The target is the FAD assembly factor SdhE from Rhodobacterales.

Target sequence: MSGIPYDQLKETPGAHAGETPEHRVKRLAMRSMRRGIKEMDIILTRYADDHLEDMSADELDLYEALLGENDQDLYQWVSGQQDAPEALSELISRIANHMQSR

Starting nanobody (VHH), numbered sequentially along the chain: QVQLQESGGGLVQAGGSLRLSCAASGTIVSRNNMGWYRQAPGKEREFVATIKISGKTNYADSVKGRFTISRDNAKNTVYLQMNSLKPEDTAVYYCAVLSGFGSRDVLAPKYWGQGTQVTVSS

Predicted complex (target, then binder):
């Protein structure tokens, strides 16, 4: 039961009820490349291209939570200017390492 | 605690078939990427097959067309059907739970089973 009705935008939470893992990956890939800061576009697109299809359901939940953060915070965490929240710390480290290795 | 129990290994003649099973507890097979790996004596553990939560599969070139990974979500079990076996397939086979947060370009094994021996005689 998804709860309340939602609009038809693919970013609407209710539109995700019954979503296949394949559709979820495509949706999160799109969100990764549509950031408000160009640097975050590049960083998250590259990480998603290499890793998103390989995430477990719990890892996709965590990645989706990360995508819900604002881009200035994300950039500060990935660049090491600020410490990431504990729940996102490992994932942010993985993204930062991926950015530097490529 | 996650536990993976492999079974179904044994001695088989070249050209024969075996089906390996991996019963999981403490984790849900359908929510994880699962894989099979193998290790021959004196060699490093190598990738054999994966099944992703989407159901998509991937295989090492050396087994493609002969091996099939599958799962039964109701039994919380992953299988490896091994056909047209060759002496080169002789190894201990390991089931693994995989993470997408591993090193670049590779799914990273997170939890391992105990392994089951497969011996293919010529």

All structures and changes in binding described here come from prediction, not from measurement.

The first trial, Ser54Thr in CDR2, is favored by the calculation over the starting design. Serine only grazes the target's Pro21 and Glu22, whereas threonine packs against them, probably helped by its extra methyl group. Elsewhere, binder Arg104 gains a salt bridge to target Asp50. This variant becomes the reference, the design on which further mutations are made.

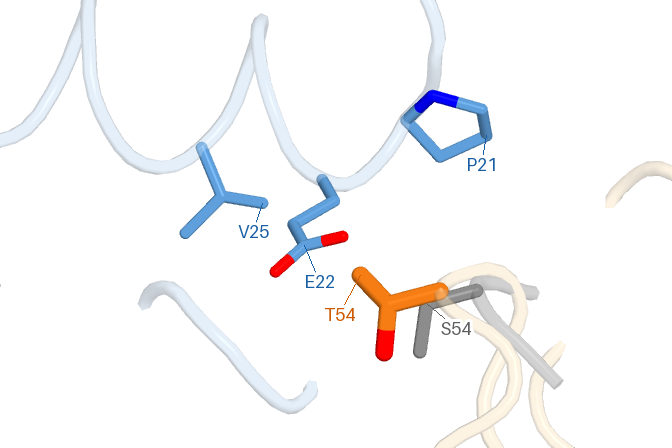
Ser54Thr beside target Pro21, Glu22 and Val25, with the old side chain in gray, the new one in orange and target residues in blue. The close-ups each come from a single predicted structure, whose polar contacts are dashed; the text counts only contacts that most of the models share.

Arg31Pro, in CDR1, makes the nanobody far less likely to bind, by the model. Arginine packs on target Ala57, shares a backbone hydrogen bond with it and forms a salt bridge with target Asp58. No reliable placement emerges for the variant. Proline removes the positive charge and constrains the backbone, and either could be responsible.

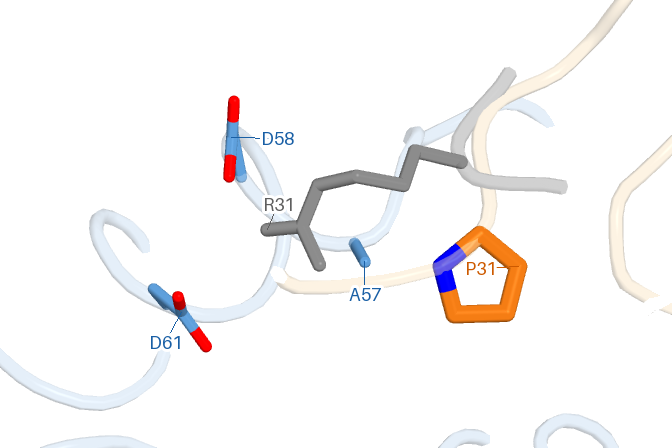
Arg31Pro near target Ala57, Asp58 and Asp61.

Ser99Asp/Gly100Arg, in CDR3, is strongly disfavored by the calculation. In the reference, Ser99 hydrogen-bonds to target Glu59, and the Gly100 backbone bonds to target His51, Asp54 and Glu59. The variant's binding mode is uncertain. Aspartate may repel Glu59 and arginine may crowd a close backbone approach, but the trial cannot separate these effects.

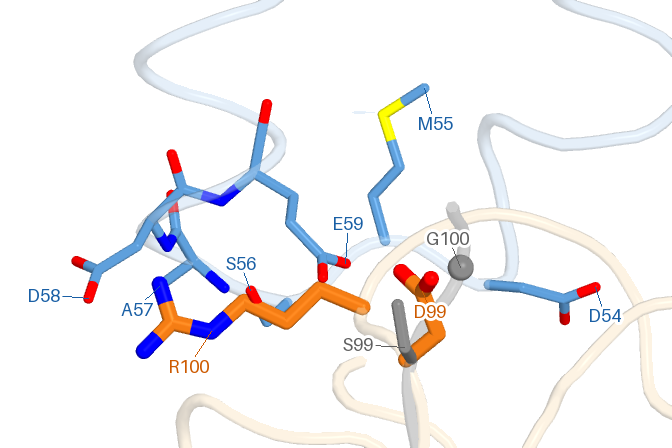
Ser99Asp/Gly100Arg laid onto the earlier design's pose, with target residues Asp54 through Glu59.

With Gly100Asn, the nanobody is expected to bind about as well as the reference. Glycine's backbone hydrogen bonds give way to a side-chain bond to target His51 and packing on target His51 and Asp54. The exchange appears roughly even, and the reference is unchanged.

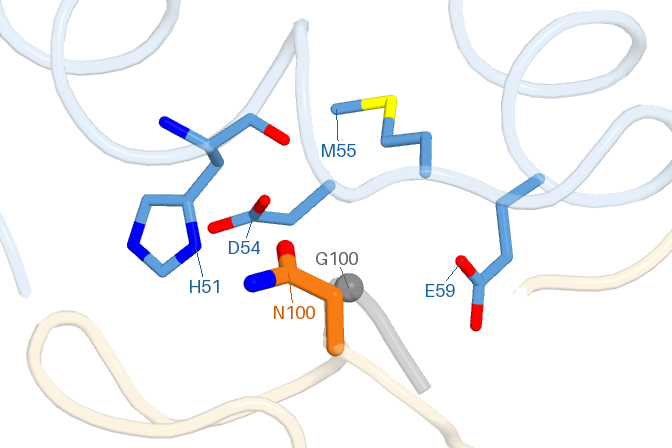
Gly100Asn among target His51, Asp54, Met55 and Glu59.

Leu107Met, in CDR3, is expected to give a stronger binder. Both side chains pack on target Asp54, and the salt bridge from binder Arg104 to target Asp50 disappears, so the contacts do not explain the gain. The unbranched methionine may simply fit more easily. Met107 joins Thr54 in the reference.

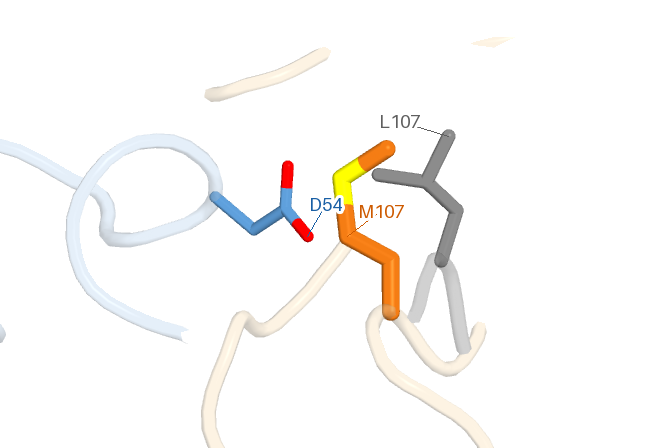
Leu107Met next to target Asp54.

The next trial combines Thr54Leu/Val106Trp, which the calculation disfavors by a wide margin. Thr54 had packed on target Pro21 and Glu22, while Val106 had no lasting contact with the target. The model cannot place the variant with confidence. Both mutations add bulk, which might disturb the CDR2 fit or the shape of CDR3.

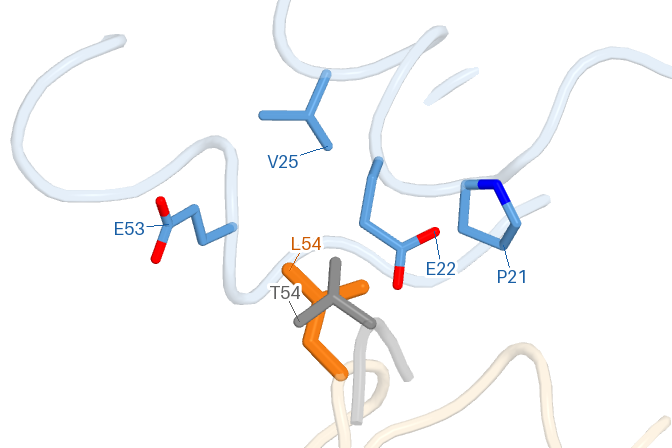
Thr54Leu with target Pro21, Glu22, Val25 and Glu53.

By the model, Gly100Asn/Gly102Thr is more likely to bind. Asn100 hydrogen-bonds to target His51, packs on target His51, Asp54 and Met55, and keeps a backbone bond to target Glu59. Where Gly102 only brushed target Arg94, the Thr102 backbone hydrogen-bonds to it, and binder Asp105 gains a salt bridge to the same arginine. Replacing these glycines may steady the loop. Asn100 alone made little difference in an earlier reference, but Thr102 is not tested separately here. Both mutations are carried forward.

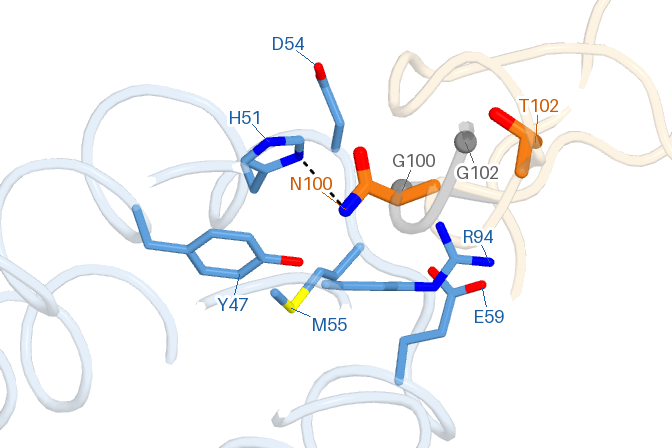
Gly100Asn/Gly102Thr with target Tyr47, His51, Asp54, Met55, Glu59 and Arg94.

A weaker binder is expected from Asp105Glu. Aspartate hydrogen-bonds to target His51 and pairs with target Arg94, whereas glutamate holds no stable contact. Because the charge is the same, the extra methylene probably moves the carboxylate out of position or leaves it too mobile. Asp105 stays.

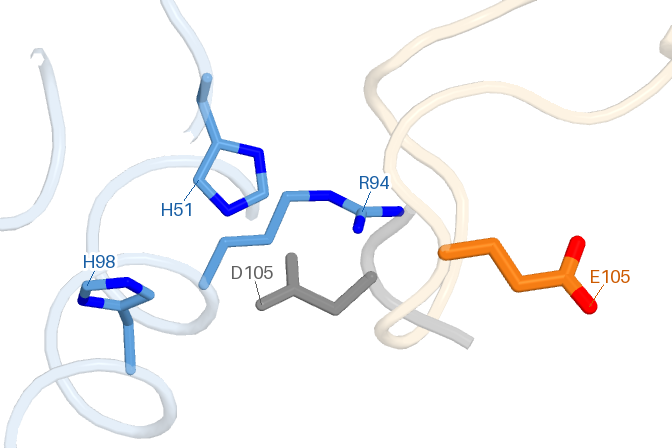
Asp105Glu near target His51, Arg94 and His98.

Arg31Leu is heavily disfavored by the calculation. In this reference, arginine forms salt bridges with target Asp58 and Asp61 in addition to its contacts with target Ala57. The variant has no dependable pose. Leucine could preserve ordinary backbone bonding yet fares poorly, as proline did, which points to the lost pairing with this acidic patch as a shared cause.

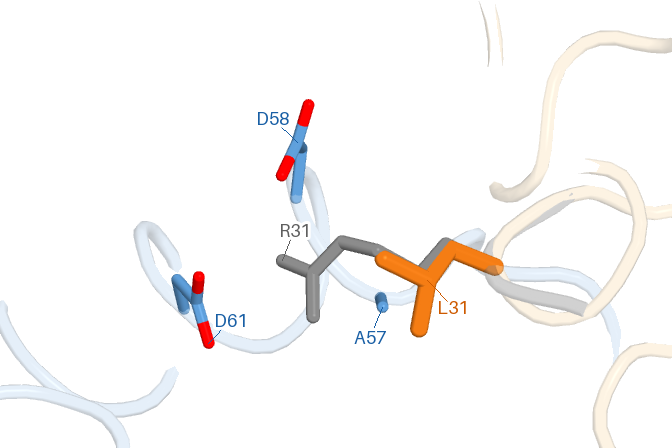
Arg31Leu laid onto the earlier design's pose, beside target Ala57, Asp58 and Asp61.

The reversion Asn100Gly leaves the nanobody much less likely to bind, by the model. The backbone bond to target Glu59 survives, but the bond to target His51 and the packing on target His51, Asp54 and Met55 are lost. Binder Asp105 also loses its salt bridge to target Arg94, although binder Phe101 gains packing on target Leu62. Glycine served as well as asparagine earlier, so the value of a side chain here seems to depend on context, perhaps on Thr102. The reference keeps Asn100.

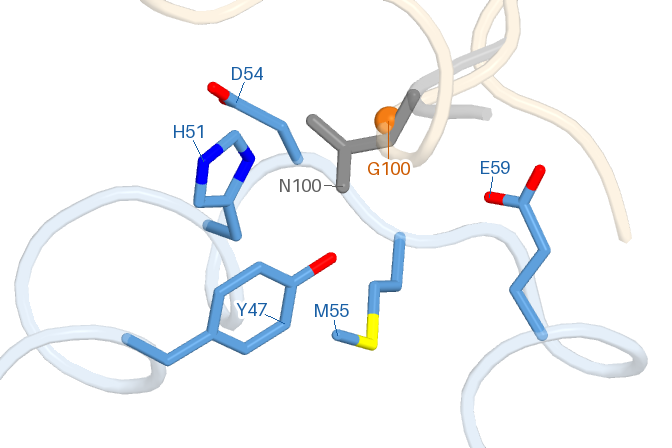
Asn100Gly with target Tyr47, His51, Asp54, Met55 and Glu59.

The calculation favors Asn100Ala/Ser103Ala. Ala100 gives up the contacts with target His51 but still packs on target Asp54 and Met55 and retains the backbone bond to target Glu59. Ala103 lightly touches target Arg94, where serine made no steady contact. Binder Asp105 trades its salt bridge to Arg94 for a backbone bond to target His51 and a hydrogen bond to target His98. A methyl group may suffice at position 100 while leaving His51 more accessible, though neither mutation can be credited alone. The pair enters the reference.

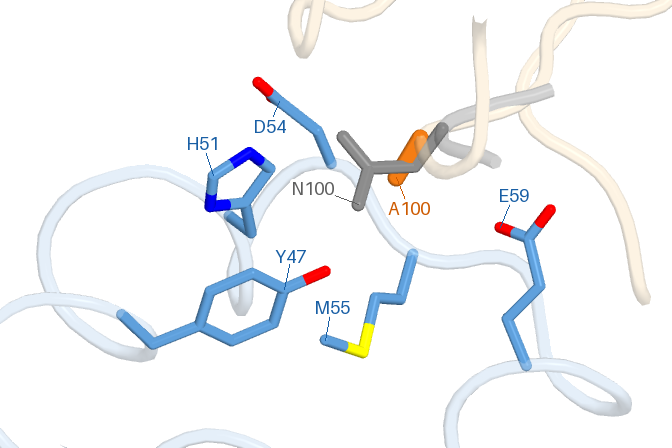
Asn100Ala with target Tyr47, His51, Asp54, Met55 and Glu59.

Lys56Glu, in CDR2, is expected to yield a much weaker binder. Lysine forms a salt bridge with target Glu53, and the variant cannot be positioned reliably. Reversing the charge presumably turns an attraction into a repulsion.

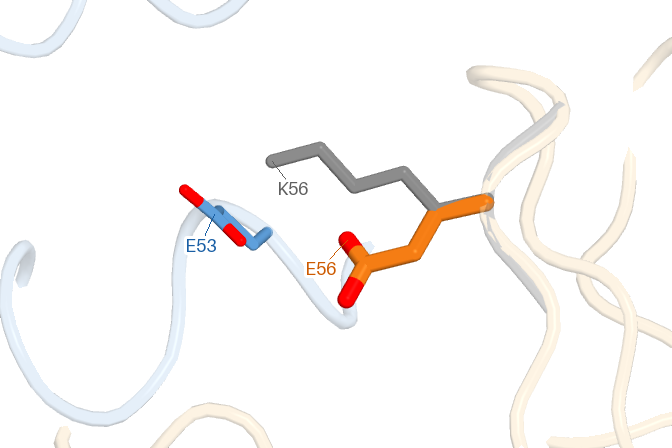
Lys56Glu laid onto the earlier design's pose, next to target Glu53.

Ala100His/Ala103Trp is far less likely to bind, by the model. Ala100 had rested against target Asp54 and Met55, with its backbone bonded to target Glu59, and Ala103 had skimmed target Arg94. The prediction settles on no clear arrangement for the variant. The rings may be too large for this part of the loop, but which one matters more is unresolved.

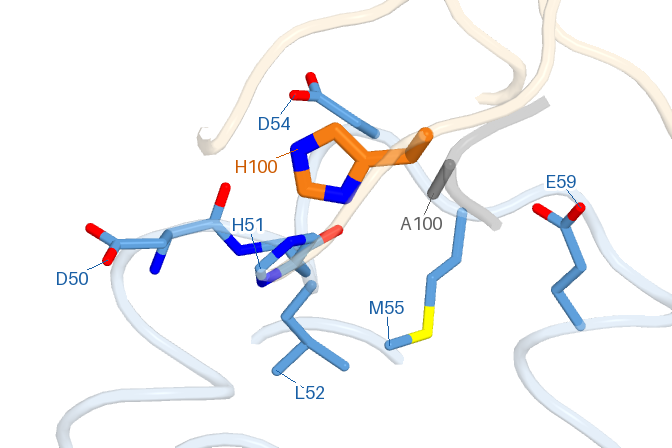
Ala100His laid onto the earlier design's pose, among target Asp50, His51, Leu52, Asp54, Met55 and Glu59.

For Thr54Tyr, the calculation is strongly unfavorable. Tyrosine keeps the packing on target Pro21 and Glu22 and also reaches target Glu53, packing on it and hydrogen-bonding to its backbone and side chain. However, binder Lys56 loses its salt bridge to Glu53. The larger residue appears to compete for that partner, so its added contacts may come at the cost of a more valuable one. Thr54 is retained.

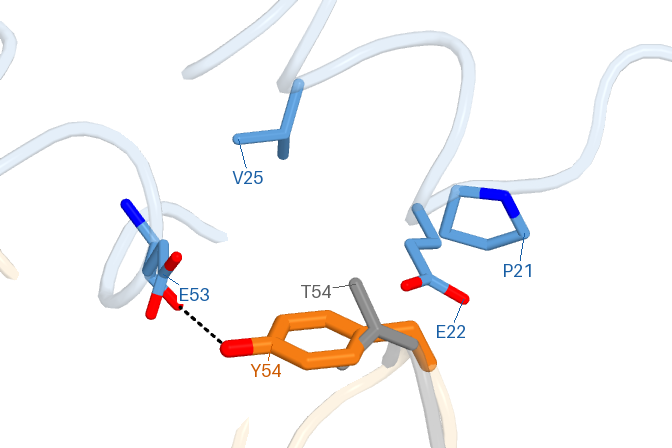
Thr54Tyr with target Pro21, Glu22, Val25 and Glu53.

Ala100Val is expected to bind more weakly than the reference. Valine extends the packing from target Asp54 and Met55 to target His51, but the backbone bond to target Glu59 is lost. Binder Asp105 regains its salt bridge to target Arg94 and loses its bond to target His98. Branching so close to the backbone may nudge the loop out of place, and Ala100 remains.

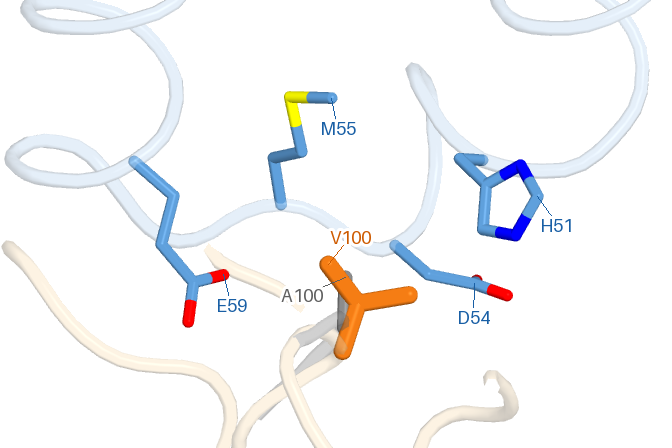
Ala100Val among target His51, Asp54, Met55 and Glu59.

Ile53Leu/Met107Lys is sharply disfavored by the calculation. Leu53 broadens isoleucine's packing on target Pro21 to include target Ser56 and Ala57, and Lys107 adds a salt bridge to the packing on target Asp54. Binder Asn33 and Lys52 gain contacts with target Glu53, and the Ala100 backbone bonds to target Asp54. Against these gains, binder Asp105 loses its hydrogen bonds to target His51 and His98. The interface may have shifted at the expense of that anchor, though the effect cannot be assigned to either mutation.

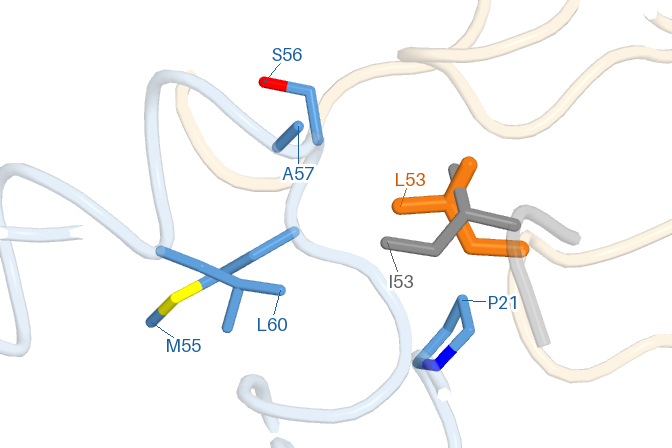
Ile53Leu with target Pro21, Met55, Ser56, Ala57 and Leu60.

The best design overall carries Ser54Thr/Gly100Ala/Gly102Thr/Ser103Ala/Leu107Met. It is expected to be a much stronger binder than the starting nanobody, and its interface is predicted with confidence.

Final sequence: QVQLQESGGGLVQAGGSLRLSCAASGTIVSRNNMGWYRQAPGKEREFVATIKITGKTNYADSVKGRFTISRDNAKNTVYLQMNSLKPEDTAVYYCAVLSAFTARDVMAPKYWGQGTQVTVSS

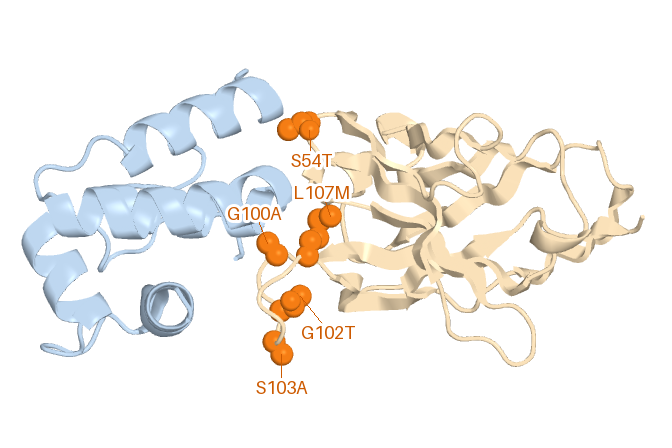
The final complex, with the target in pale blue, the binder in pale orange and the side chains that differ from the start as orange spheres.

Against this largely helical, acidic face of SdhE, the predictions favor positive charge at specific binder positions: Arg31 for target Asp58 and Asp61, and Lys56 for target Glu53. Binder Lys52 and Asn33 engage target Asp54, though neither was varied. Beside target Pro21 and Glu22, the preferred fit pairs Ile53 with a compact threonine at binder position 54.

In CDR3, the predictions favor a close approach, with Ser99 and the Ala100 backbone bonded to target Glu59 and a small side chain at position 100 against target Asp54 and Met55. Binder Phe101, also never varied, supplies aromatic packing on target Met55, Glu59, Leu91 and Arg94, and its backbone and that of Thr102 bond to Arg94. The short carboxylate of binder Asp105 suits target His51 and His98, and methionine is preferred to leucine at binder position 107.

The predictions argue against removing the charge of Arg31, reversing that of Lys56, lengthening Asp105, placing tyrosine at position 54, or using valine at position 100. Glycine at 100 is also disfavored in the loop carrying Thr102. Variants with bulky additions to CDR3 fare poorly, although each carries a second mutation. New contacts are no assurance of better predicted binding, especially when they displace those of Lys56 or Asp105.